Changing a minibinder against a CesT family chaperone from Aureimonas

The target is a Tir chaperone (CesT) family protein from Aureimonas, or possibly one domain of it. The site is a β-strand, its flanking loops and the end of a nearby helix.

Target sequence: MRDVYHALERLRDMSGLSKLEFSRNGHVELVFDRSISVYVVKIDETVLEFVSYLDLASFDAGDTSLKALLRANHFGDGTGPARLALDPADDQPLLCLRVDVQLYDDKAFEAMLLDFIKHVSFWKSEEADALLGSSVSDAEGADPSAFPYLLRV

Starting binder, 68 residues: RLRRFPDPSVIAHIDRDAGLAALLVQIEDDDIDVEVSSDESVTVEVDDDGDILTITFLGTTYVYVRVR

The binder's second strand pairs with the target's Glu29, Val31 and Asp33 through backbone hydrogen bonds. All structures and binding outcomes here are computer predictions, not measurements. Each variant is built on the baseline, the best design so far, and compared with it.

The first variant has tryptophan in place of His13, lysine in place of Ile14 and tyrosine in place of Glu35. His13 rests on the target's Val31, Ile14 on its Ser15 and Phe32, and Glu35 hydrogen-bonds to its Ser18 and Lys19. Together the changes make the binder far inferior to the baseline in predicted binding. No reliable bound arrangement emerges. A charge beside Phe32 could be costly, but no change can be blamed individually.

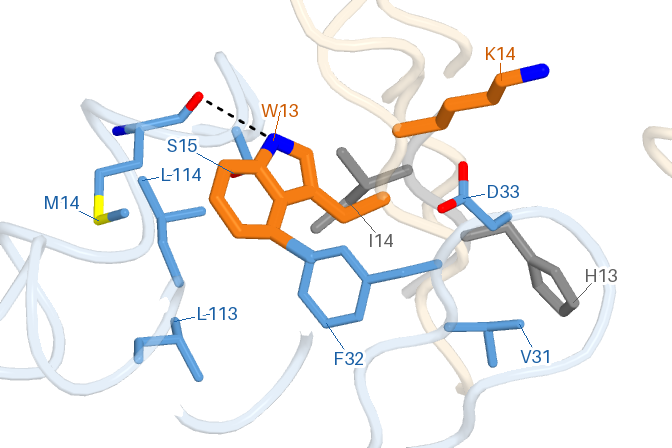
Tryptophan at 13 and lysine at 14 near the target's Ser15, Val31 and Phe32, with old side chains gray, new ones orange and target residues blue. Only one of the repeated predictions is pictured each time, with dashes for its possible hydrogen bonds; some don't hold up in repeat predictions, and the text doesn't count them.

Next comes phenylalanine in place of Leu58, a loop residue whose backbone hydrogen-bonds to the target's Arg34. Swapped into the baseline, it severely impairs predicted binding. The ring lies against Arg34 and the hydrogen bond disappears, suggesting that the added bulk shifts the loop.

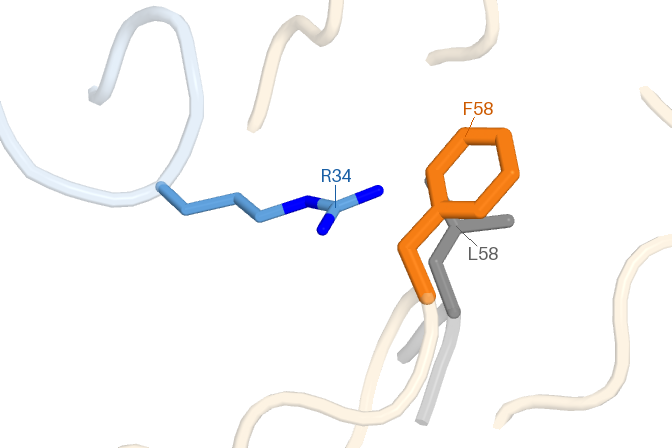
Phenylalanine in place of Leu58, with the target's Arg34.

Alanine goes in place of Ser9, which sits on the second strand without lasting target contact. The variant's predicted affinity increases. Alanine makes no lasting contact either, so the interface offers no explanation. Ala9 joins the baseline.

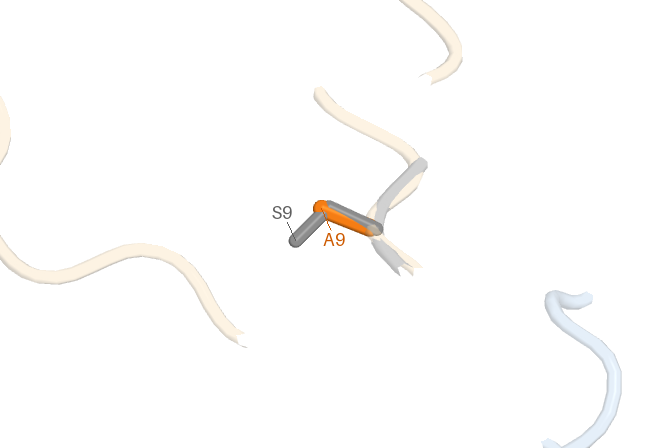
Alanine in place of Ser9, with no target residue close enough to draw.

Valine in place of Ile14, arginine in place of Glu35 and serine in place of Leu58 come together. The old residues meet the target at Ser15 and Phe32, at Leu17 through Lys19, and at Arg34, respectively. With these changes, the target is predicted to be engaged far worse. The model finds no dependable placement for the binder. Arginine may be repelled by the target's Lys19, though its effect is not isolated.

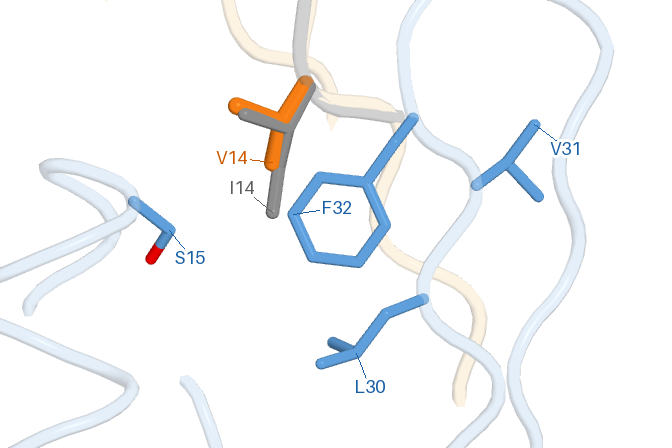
Valine in place of Ile14, with the target's Ser15, Leu30 and Phe32.

Another variant has methionine in place of Ile14, aspartate in place of Thr60 and methionine in place of Tyr62. Ile14 touches the target's Ser15 and Phe32, while Thr60 hydrogen-bonds to its Arg34 and Tyr62 leans on that arginine. In computed binding, the result is far inferior to the baseline. The binder's Met14 additionally reaches the target's Leu30 and Asp60 forms a salt bridge with Arg34, but Met62 loses contact. The new contacts apparently do not compensate, and the responsible change is unknown.

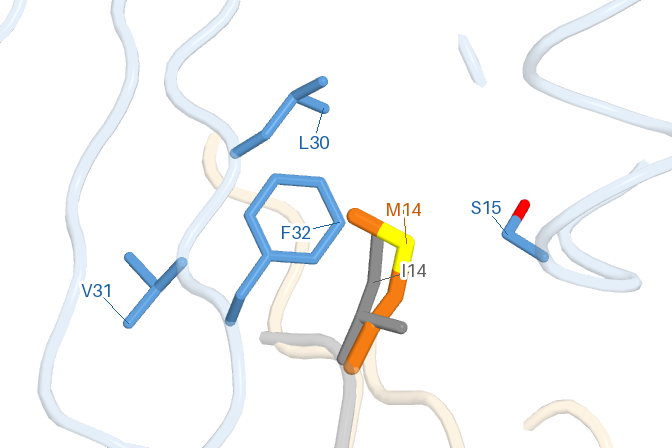
Methionine in place of Ile14, with the target's Ser15, Leu30 and Phe32.

Glutamate goes in place of Leu23, a third-strand residue that only grazes the target's Leu17. The change greatly impairs modelled binding. Glutamate grazes Leu17 too, so direct contacts explain little. A charge here may unsettle the binder's sheet, and its Arg3 does lose a hydrogen bond to the target's Ser37.

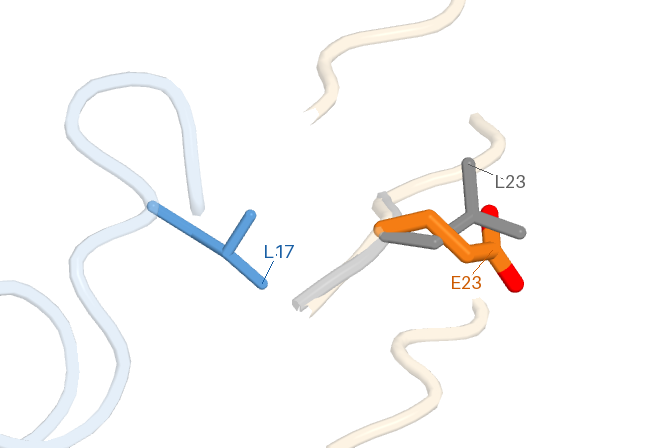
Glutamate in place of Leu23, with the target's Leu17.

Lysine goes in place of Ile11, which lies against the target's Glu29 from the pairing strand. Predicted affinity decreases sharply. Lysine forms a salt bridge with Glu29 and touches Val31, but the binder's Arg3 and Pro8 lose contacts. Isoleucine's β-branched side chain favors strands, which may matter more than a charge pair.

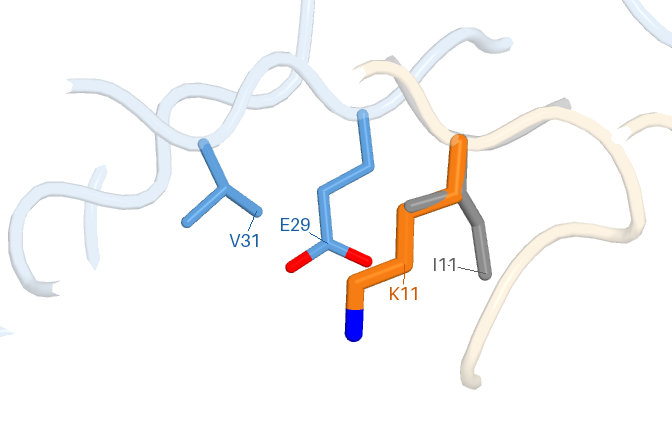
Lysine in place of Ile11, with the target's Glu29 and Val31.

Isoleucine goes in place of Glu35, which rests on the target's Leu17 and Lys19 and hydrogen-bonds to the Ser18 side chain and the backbone of Ser18 and Lys19. With isoleucine there, the target is predicted to be engaged worse. Only the packing against Lys19 remains. A hydrocarbon side chain cannot accept the loop's hydrogen bonds, the likely cause.

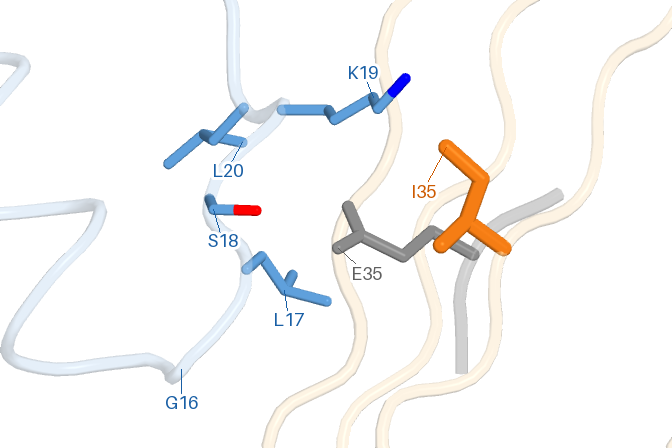
Isoleucine in place of Glu35, with the target's Leu17, Ser18 and Lys19.

Tyrosine goes in place of Val42, on the fifth strand and without persistent target contact. This makes the binder superior to the baseline in predicted binding. Tyrosine also stays clear of the target, so any benefit is presumably indirect, perhaps through the binder's fold. Tyr42 is carried forward.

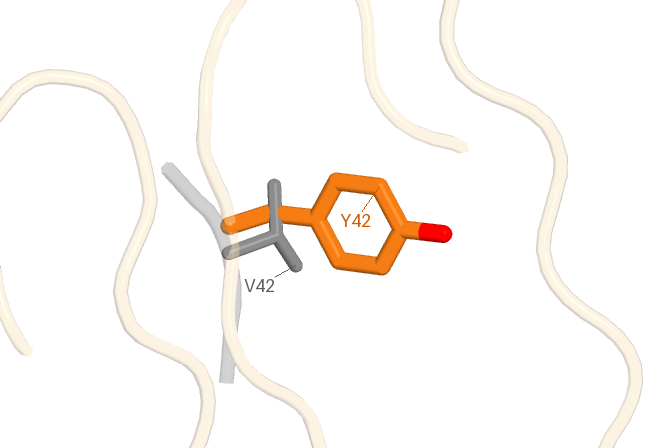
Tyrosine in place of Val42, with no target residue close enough to draw.

Lysine in place of Ile11 returns on this baseline, where the isoleucine only brushes the target's Glu29 and Val31. The change strongly impairs predicted binding. The salt bridge to Glu29 forms again, while the binder's Arg3 and Thr60 lose hydrogen bonds to the target, consistent with a subtly displaced interface.

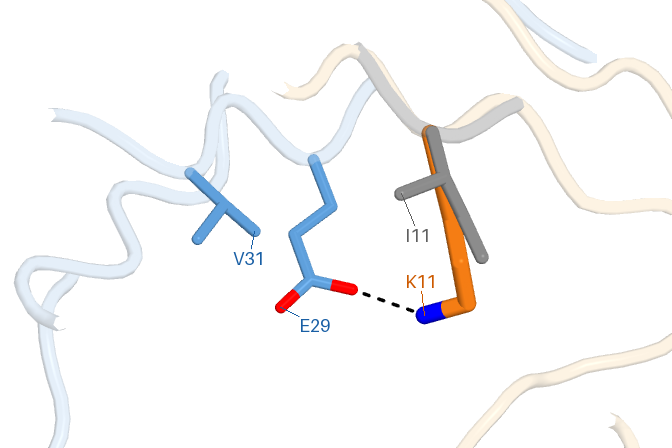
Lysine in place of Ile11 in the Tyr42 design, with the target's Glu29 and Val31.

The same lightly touching position is tried with phenylalanine in place of Ile11. The variant's computed affinity decreases steeply. The ring settles against the target's Glu29, and no loss of contacts elsewhere explains the drop. Since lysine and phenylalanine both fare badly, isoleucine's shape probably matters beyond its hydrophobicity.

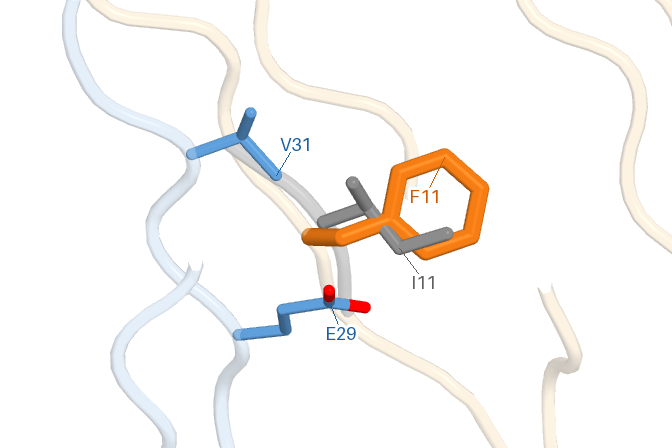
Phenylalanine in place of Ile11, with the target's Glu29 and Val31.

Glutamate goes in place of Arg3, which hydrogen-bonds from the first strand to the target's Ser37 and Arg34 backbone. With glutamate there, the target is predicted to be engaged much worse. Both bonds vanish and the new carboxylate sits near the target's Glu29, so repulsion probably compounds the loss.

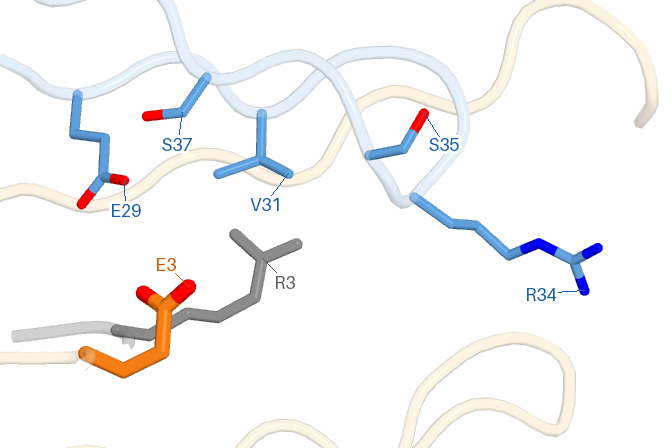
Glutamate in place of Arg3, with the target's Glu29, Arg34 and Ser37.

Histidine goes in place of Tyr62, whose ring lies against the target's Arg34. The binder is then inferior to the baseline in modelled binding. Histidine keeps that contact, but the binder's Arg3 and Thr60 lose hydrogen bonds to the target. The smaller ring may support the arginine less well.

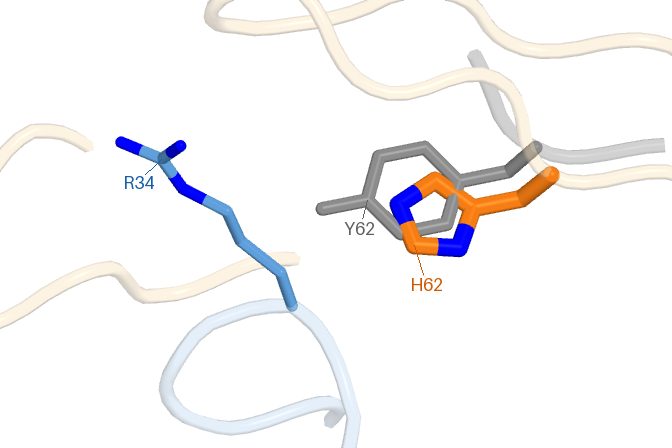
Histidine in place of Tyr62, with the target's Arg34.

The next variant has phenylalanine in place of His13, aspartate in place of Glu28 and asparagine in place of the binder's Ser37. His13 touches the target's Val31, Glu28 forms a salt bridge with its Arg24, and the serine skims its Ser15 through Leu17. Swapped in together, they boost predicted binding. Phe13 and Asp28 retain the old contacts, while Asn37 hydrogen-bonds to the backbone of the target's Ser15 and rests on Gly16. That bond or a more hydrophobic partner for Val31 could help, but the credit cannot be divided. All three enter the baseline.

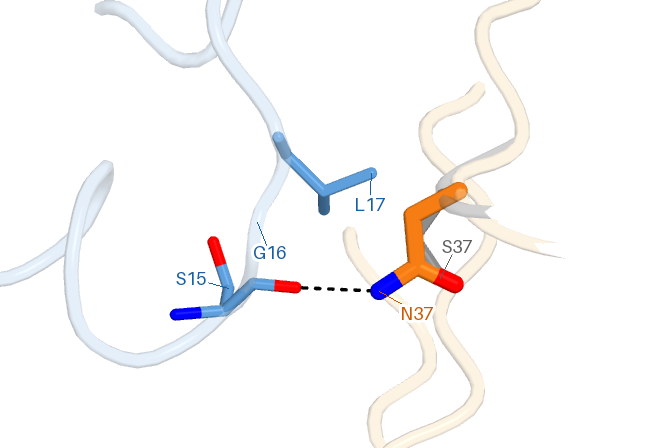
Asparagine in place of the binder's Ser37, with the target's Ser15, Gly16 and Leu17.

Histidine goes in place of Ala12, whose backbone pairs with the target's Glu29 and Val31. Predicted affinity decreases greatly. The pairing survives, and histidine hydrogen-bonds to the target's Ser15 and presses against Leu17, Leu20 and Leu30, while the binder's Leu24 loses touch with Leu17. The ring probably crowds this hydrophobic space.

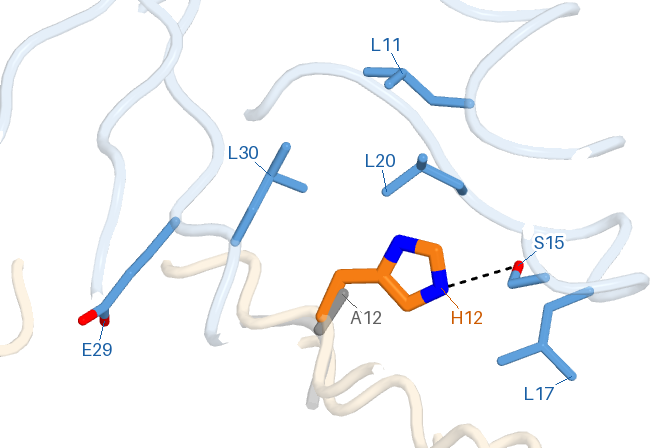
Histidine in place of Ala12, with the target's Ser15, Leu17, Leu20 and Leu30.

Tyrosine in place of Ala12 comes with threonine in place of Ile14 and asparagine in place of Asp15. Ala12 and Ile14 pair with the target's strand, Ile14 also touches its Ser15 and Phe32, and Asp15 forms a salt bridge with its Arg34. With these changes, the target is predicted to be engaged far worse. Tyr12 pushes among the same leucines, again separating the binder's Leu24 from Leu17. Thr14 no longer reaches the target's Ser15, and Asn15 gives up the salt bridge. Crowding fits again, though any of the three may contribute.

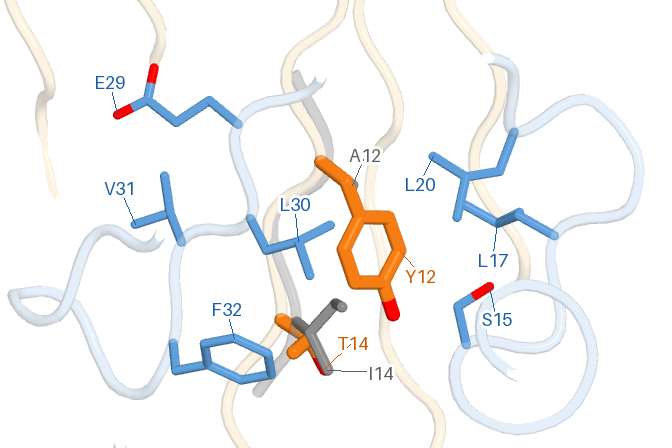
Tyrosine at 12 and threonine at 14, with the target's Leu17, Leu20, Leu30 and Phe32.

Valine goes in place of Asn37, which touches the target's Gly16 and hydrogen-bonds to its Ser15 backbone. This leaves the binder inferior to the baseline in expected binding. Valine contacts Gly16 and Leu17 but cannot make the hydrogen bond, suggesting that asparagine's amide is useful here.

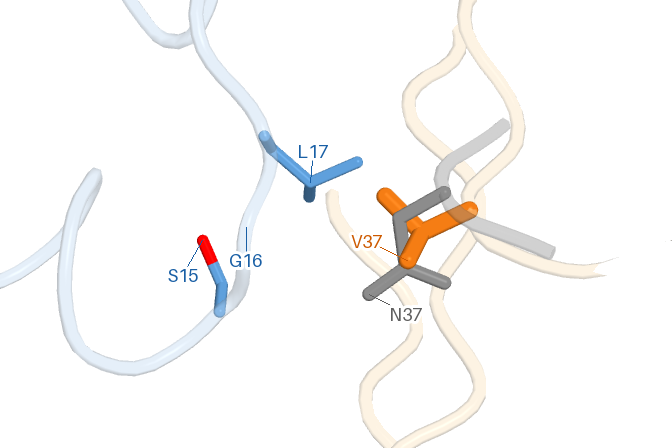
Valine in place of Asn37, with the target's Ser15, Gly16 and Leu17.

Threonine goes in place of Val34, a fourth-strand residue without lasting target contact. The change leaves predicted binding about the same. Threonine is similarly shaped and likewise stays off the target, which probably explains the tolerance. The baseline keeps valine.

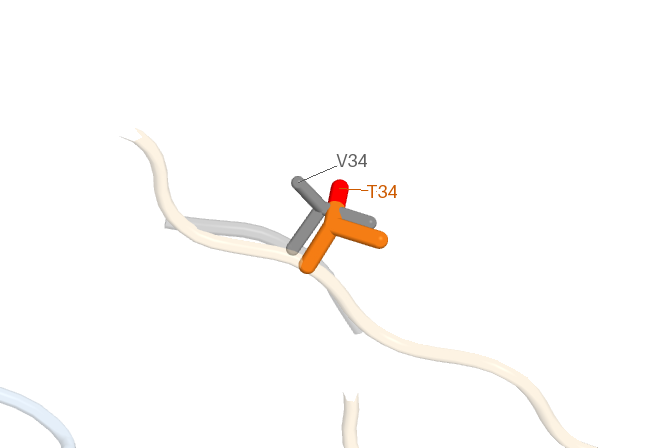
Threonine in place of Val34, with no target residue close enough to draw.

Glycine goes in place of the binder's Leu20, which just brushes the target's Met14 and Ser15. Predicted affinity is roughly maintained. Glycine only skims Ser15, so the leucine side chain seems to add little. The baseline is unchanged.

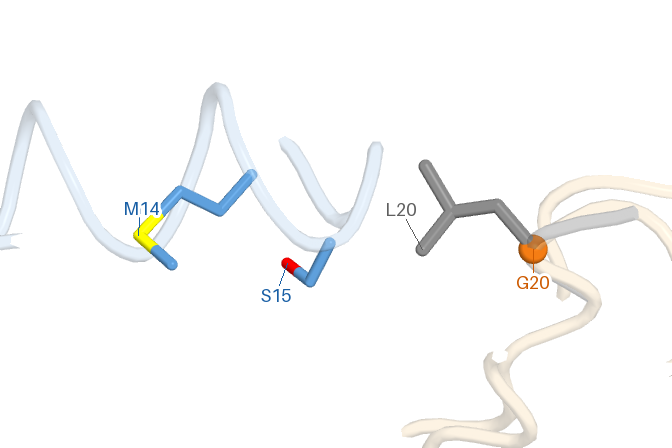
Glycine in place of the binder's Leu20, with the target's Met14 and Ser15.

The best design overall carries Ala9, Phe13, Asp28, Asn37 and Tyr42. It is predicted to bind far better than the starting design, with a confidently modelled interface.

Final binder: RLRRFPDPAVIAFIDRDAGLAALLVQIDDDDIDVEVNSDESYTVEVDDDGDILTITFLGTTYVYVRVR

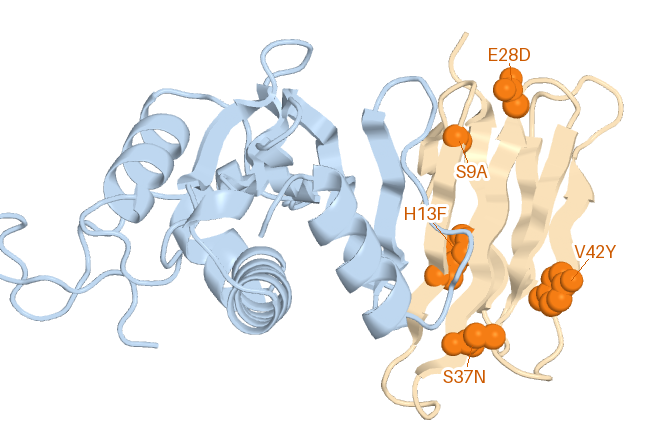
The final complex, with the target pale blue, the binder pale orange and side chains that differ from the start as orange spheres.

The predictions favor a binder whose residues 10, 12 and 14 pair through their backbones with the target's Glu29, Val31 and Asp33. Along that strand they favor isoleucine at 11 and a small alanine at 12. The best design also sets Phe13 on the target's Val31 and Ile14 on its Phe32, and covers its Leu17 with Ala22 and Leu24, though these are not tested singly.

Around the strand, the predictions favor polar partners: glutamate at 35 for the target's Ser18 and Lys19, asparagine at 37 for its Ser15 backbone, and arginine at 3 for its Glu29 and Ser37. Leu58 and Tyr62 are preferred beside the target's Arg34, and the best design retains acidic residues at 15 and 28 for Arg34 and Arg24. Ala9 and Tyr42 help without evident contact. The predictions disfavor rings at 11, 12 and 58, lysine at 11, glutamate at 3 or 23, and hydrophobic replacements at 35 and 37, even where a change brings new contacts.